# Side-chain substitutions in a nanobody against a DUF2283 protein

The nanobody covered a surface built mostly from strands, with adjoining loops and helical turns, on a DUF2283 domain-containing protein from Methanobrevibacter. Acidic side chains lay there among hydrophobic ones. All structures and binding effects described here came from a structure prediction model, not from experiments.

Target sequence: MSSGKPLIKNYDYECDALMLKYDGNYDYDYSLELSNDVIVDFDINGIPCAFEFLNASKLFGFDKSSLMNIKKINVSINVTSKLIELSTLIVVLVHNKSVSNRLRNSLANNVNLPELNLAFV

Starting nanobody: QVQLVESGGGLVQAGGSLRLSCAASGIIFRRDGVAWYRQDPGKQRALVARIQSRGFTRYDDSVKGRFTISRDNAKNTVHLQMNSLKPEDTAVYYCNAYRRSDFKFYWGQGTQVTVSS

Numbering runs sequentially along each chain, without an antibody scheme. At the start, the binder's CDR3 reached across the target's strands around M19, CDR2 lay along target Y28 to D37, and framework residues met target E14, C15 and K64. Each mutant was made from the best design so far and compared with it.

## CDR2 and CDR3 along the strands

R54S shortened a CDR2 arginine that had rested against target Y30. The mutant scored above the starting design and was carried forward. The serine formed a hydrogen bond to target E33, while binder S53 lost its bond to target Y28. A small polar group probably fitted this spot more easily than a long, flexible one.

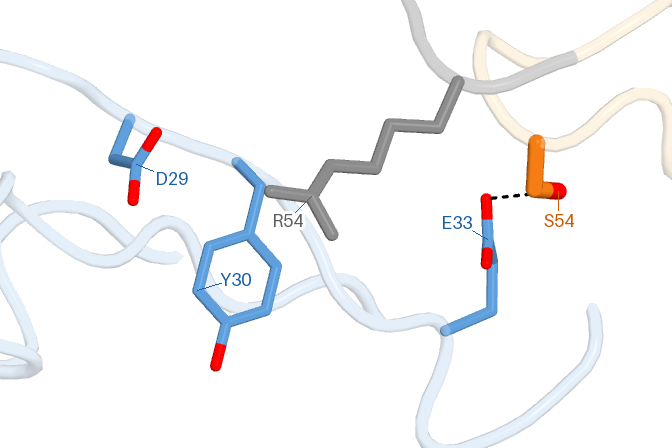
R54S beside target D29, Y30 and E33, with the old side chain gray, the new one orange and target residues blue. Throughout, dashed lines are the polar contacts of just the one model drawn; only those that persist from model to model count as bonds in the text.

R100Y+F105D altered CDR3, where R100 had formed salt bridges with target D41 and E52, bonded to S31 and touched Y28. Binder F105 had covered target D12, C15, A17 and M19. The predicted loss was large, and the mutant could not be placed on the target with confidence. Removing a positive charge and adding a negative one near acidic residues could each have contributed.

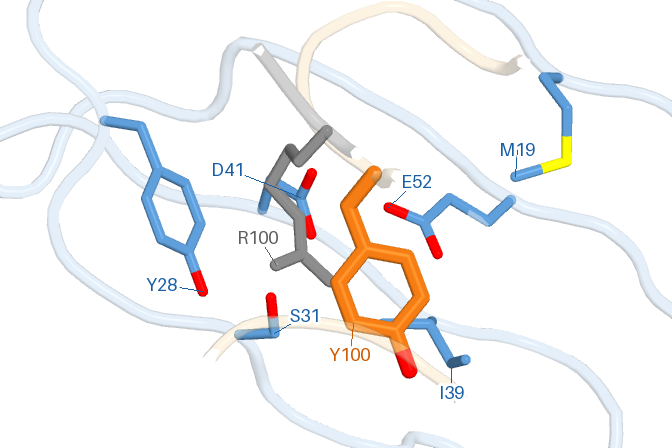
R100Y, overlaid on the earlier design's pose, near target Y28, S31, D41 and E52.

R100L alone replaced the same salt-bridging arginine with a hydrophobic side chain. The calculation strongly disfavored it. Leucine still touched target Y28 and D41 but made none of the polar bonds, suggesting that this acidic site needed charge and hydrogen bonding as well as packing.

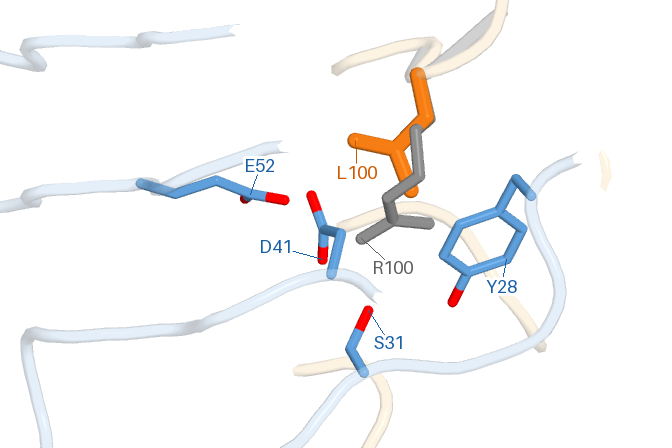
R100L with target Y28, S31, D41 and E52.

S53P+F105Y changed a CDR2 serine that only grazed target S31, and added a hydroxyl to the ring covering target D12, C15, A17 and M19. The pair was predicted to improve binding and joined R54S in the best design so far. Tyrosine kept the ring's contacts and added a hydrogen bond to target E52, whereas proline merely brushed the surface. Framework contacts also appeared, including binder L47 against target L54. The new bond offered a plausible explanation, though this mutant could not separate the substitutions.

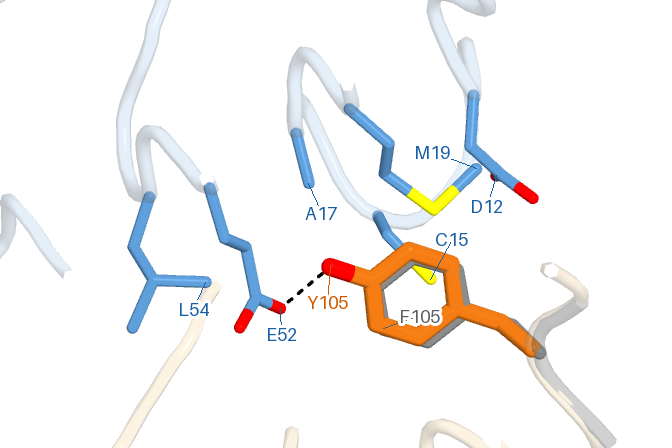
F105Y among target D12, C15, A17, M19 and E52.

## CDR3 position 98, over target M19

Y98R put a positive charge in place of a ring lying against target M19 and E52. It scored far below the best design so far. The arginine did form salt bridges with target D41 and E52, but binder R100 lost its hydrogen bond to target S31 and its packing against D41. The newcomer may have competed for acids that R100 already served.

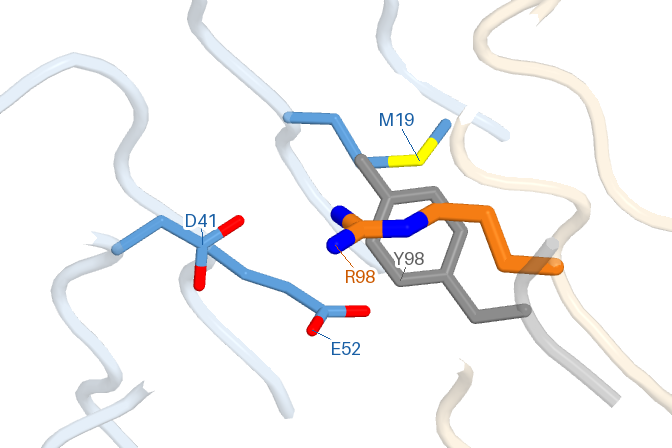
Y98R with target M19, D41 and E52.

Y98W offered the same target residues, M19 and E52, a larger aromatic ring. The result was a large predicted loss. Tryptophan kept only the M19 contact, and binder R100 again stopped packing against target D41. The site seemed to have little room for extra bulk.

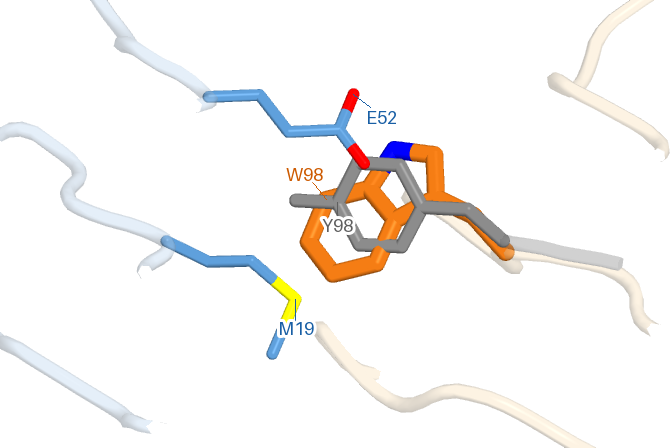
Y98W beside target M19 and E52.

## The loops around positions 56 and 105

D32E+F56S lengthened a CDR1 residue with no lasting target contact and removed a CDR2 ring that lay on target E33 and N36. Predicted binding was essentially unchanged, and the pair was not kept. Serine hydrogen-bonded to target E33, binder E32 still found no steady partner, and some framework contacts dropped away. A neutral pair need not mean that each substitution is neutral.

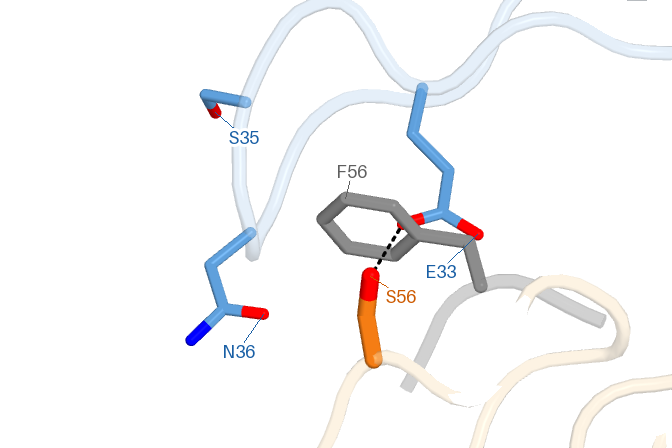
F56S near target E33, S35 and N36.

Y105K exchanged the tyrosine that covered target D12, C15, A17 and M19 and bonded to E52. It was predicted to impair binding severely. Lysine made a salt bridge with E52 and still touched C15 and M19, but no longer reached D12 or A17. A charge pair apparently could not make up for the broad, flat face of a ring.

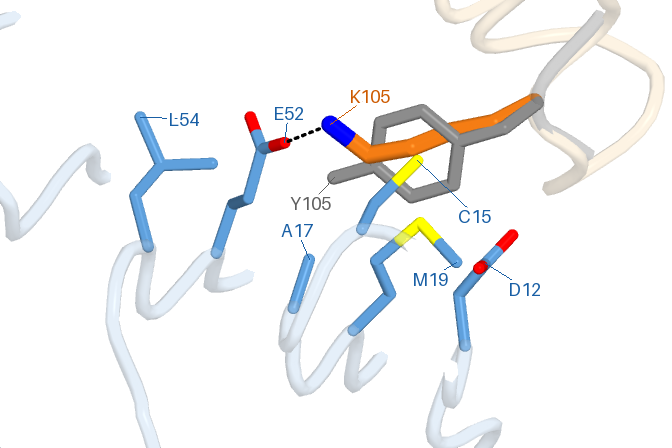
Y105K with target D12, C15, A17, M19 and E52.

F56S+R58V removed both the ring on target E33 and N36 and an arginine that touched target N36 and paired with D37. This mutant scored below the best design so far. Valine preserved the N36 contact without the salt bridge, and serine hardly reached E33. Binder R50 switched its salt bridge from target E52 to D37, so compensating for one lost charge pair may have cost another.

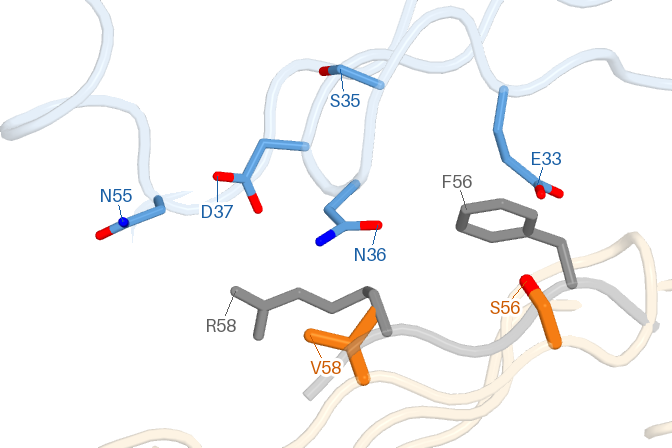
R58V and F56S along target E33, S35, N36 and D37.

F56I kept the side chain facing target E33 and N36 hydrophobic but made it branched. A large predicted loss followed. Isoleucine only skimmed those residues, and framework contacts with target C15, K64 and L54 were lost. Shape probably mattered here more than hydrophobicity alone.

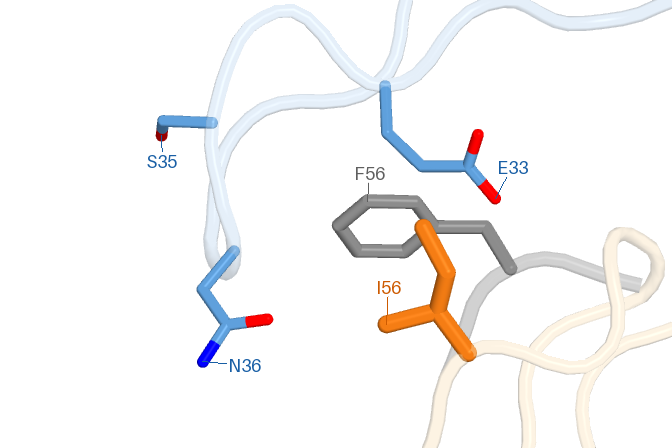
F56I beside target E33, S35 and N36.

## Positions 54 and 103 and the CDR1 rim

S54W+Y98F enlarged the serine bonded to target E33 and took the hydroxyl off the ring touching target M19 and E52. The calculation disfavored the combination. Tryptophan spread over target S31, E33 and I39 and still bonded to E33, while phenylalanine lost the E52 contact. Either substitution could have been responsible, and the wider contact at position 54 brought no net benefit.

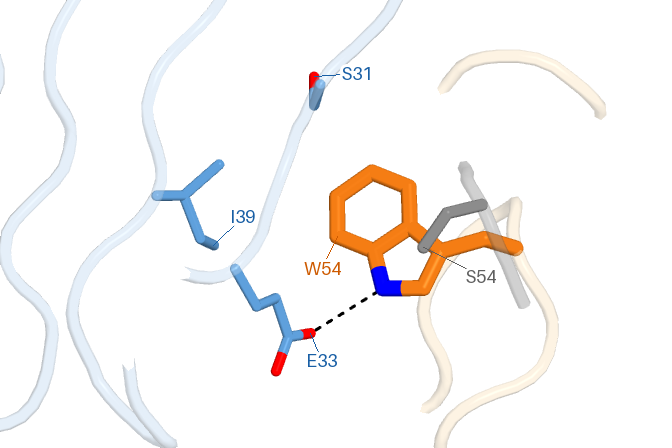
S54W with target S31, E33 and I39.

F103Y added a hydroxyl to the CDR3 ring nestled among target I8, K9, N10, M19, L20 and K21. The mutant scored far below the best design so far. Tyrosine kept only K21 from that set, instead touching target A50 and hydrogen-bonding to Y26. The original niche probably could not accommodate the hydroxyl, and the new bond was a poor trade for the lost packing.

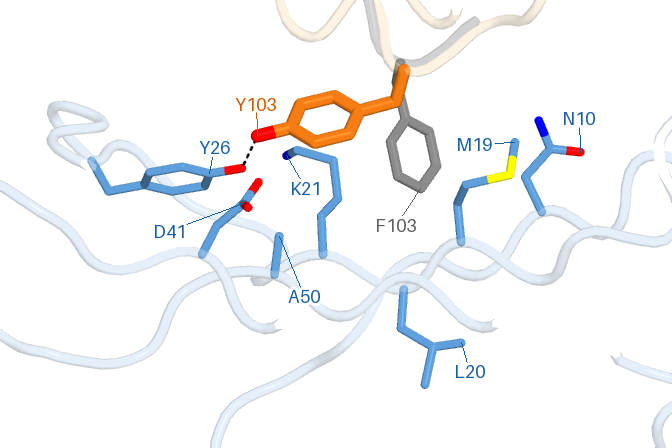
F103Y among target N10, M19, K21, Y26 and A50.

R30L+S54Y replaced a CDR1 arginine that grazed target Y28, together with the serine bonded to target E33. It was strongly disfavored by the calculation. Leucine made no stable contact, while tyrosine left E33 for target Y30 and the backbone of D29. This was consistent with a preference for a small residue at 54, although neither aromatic substitution there was tested alone.

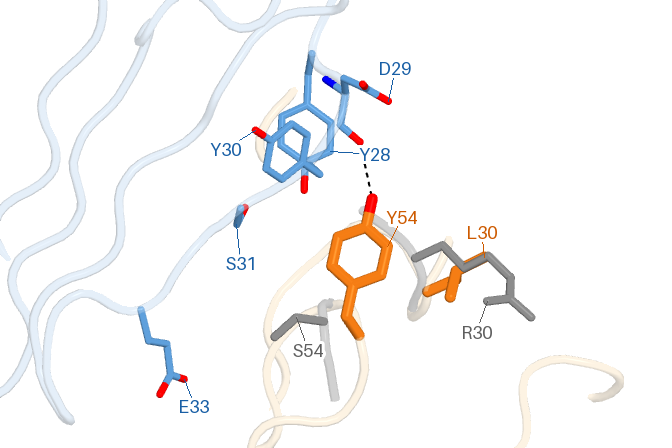
S54Y and R30L near target Y28, D29, Y30 and E33.

R31L changed the neighboring CDR1 arginine, which leaned on target Y28. It scored about level with the best design so far and was not adopted. Leucine had no steady contact, and binder Q52 took over from S54 in hydrogen-bonding to target E33. The arginine's contact therefore looked dispensable.

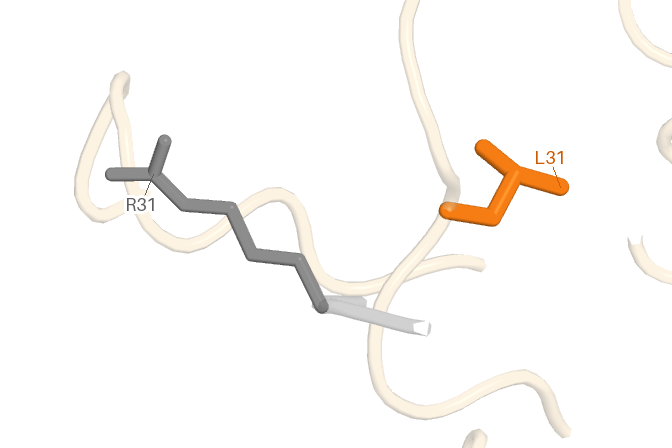
R31L, with the old binder overlaid on the new pose and no target residue close enough to draw.

## The aromatic rings of CDR2 and CDR3

F56S, now on its own, removed the ring from target E33 and N36. It was predicted to impair binding. Serine bonded to E33, but the ring's packing was gone, as were framework hydrogen bonds to target Y13 and C15. The ring was probably worth more than the new bond. The contacts did not explain why the same substitution had been neutral alongside D32E.

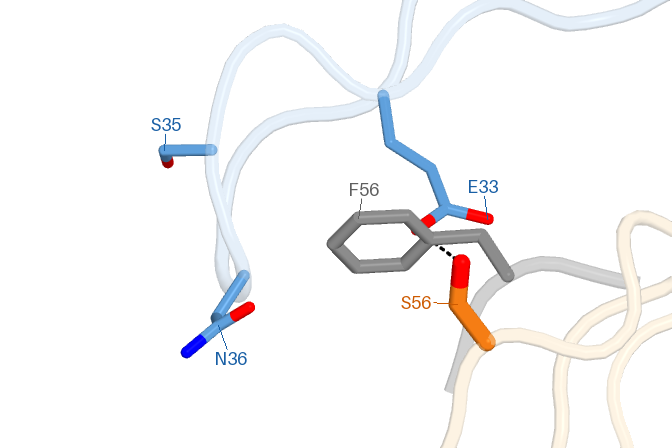
F56S with target E33, S35 and N36.

F56W+F103L enlarged the ring on target E33 and N36 and put an aliphatic residue into the niche between target I8 to N10 and M19 to K21. The predicted loss was large. Tryptophan made only glancing contact with E33, leucine retained the niche contacts except K9, and binder Y37 came away from target C15. A poorer fit at either position could have accounted for the result.

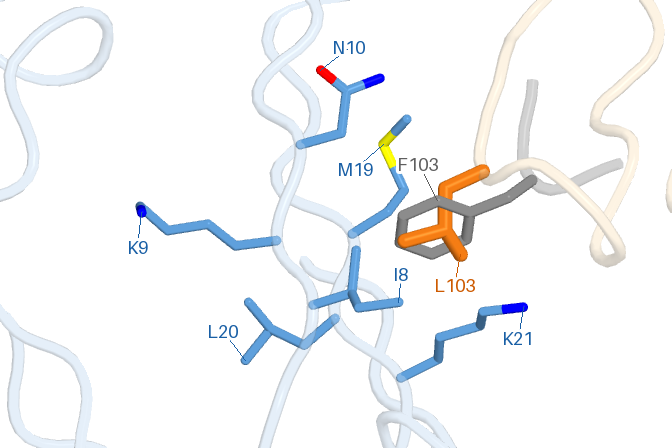
F103L among target I8, K9, N10, M19, L20 and K21.

Y105F removed the hydroxyl bonded to target E52, restoring the original ring while leaving binder P53 in place. It scored below the best design so far. Phenylalanine still covered target D12, C15, A17 and M19 but could not bond to E52. This reversal isolated the hydroxyl and supported its contribution to the earlier predicted gain, while leaving the value of S53P unsettled.

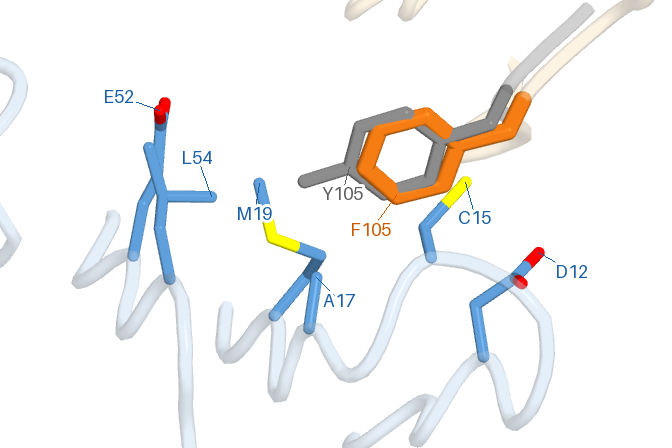
Y105F with target D12, C15, A17, M19 and E52.

## The whole interface

The best design overall carried S53P+R54S+F105Y. It scored far above the starting nanobody, and its interface was predicted with confidence.

Final nanobody: QVQLVESGGGLVQAGGSLRLSCAASGIIFRRDGVAWYRQDPGKQRALVARIQPSGFTRYDDSVKGRFTISRDNAKNTVHLQMNSLKPEDTAVYYCNAYRRSDFKYYWGQGTQVTVSS

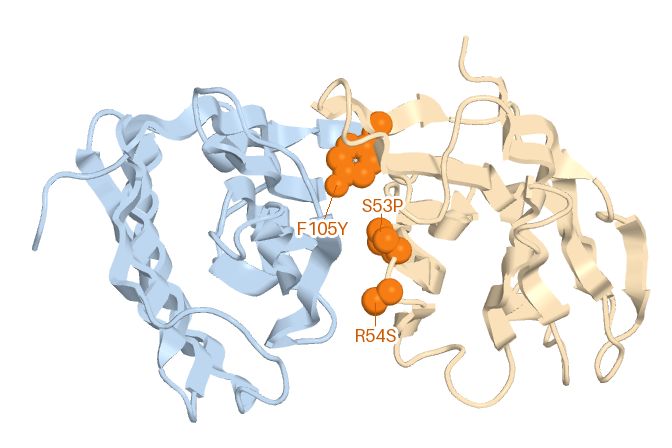
The final complex, with the target pale blue, the binder pale orange and side chains that differ from the start as orange spheres.

The predictions favored a binder anchored by CDR3, with closely fitted rings around target M19 and polar partners for the nearby acids. That meant tyrosine at 98, phenylalanine at 103, tyrosine at 105 to reach target E52, and arginine at 100 to pair with target D41 and E52. In CDR2 they favored a small polar residue at 54 and phenylalanine at 56, with less direct support for arginine at 58 opposite target D37. Binder position 31 appeared more tolerant.

The calculations argued against removing the charge at 100, trading the rings at 98 or 105 for charged chains, enlarging 98, adding a hydroxyl at 103 or placing isoleucine at 56. On this surface, a new polar bond was generally a poor exchange for aromatic packing, and was favored at 105 when that packing stayed intact.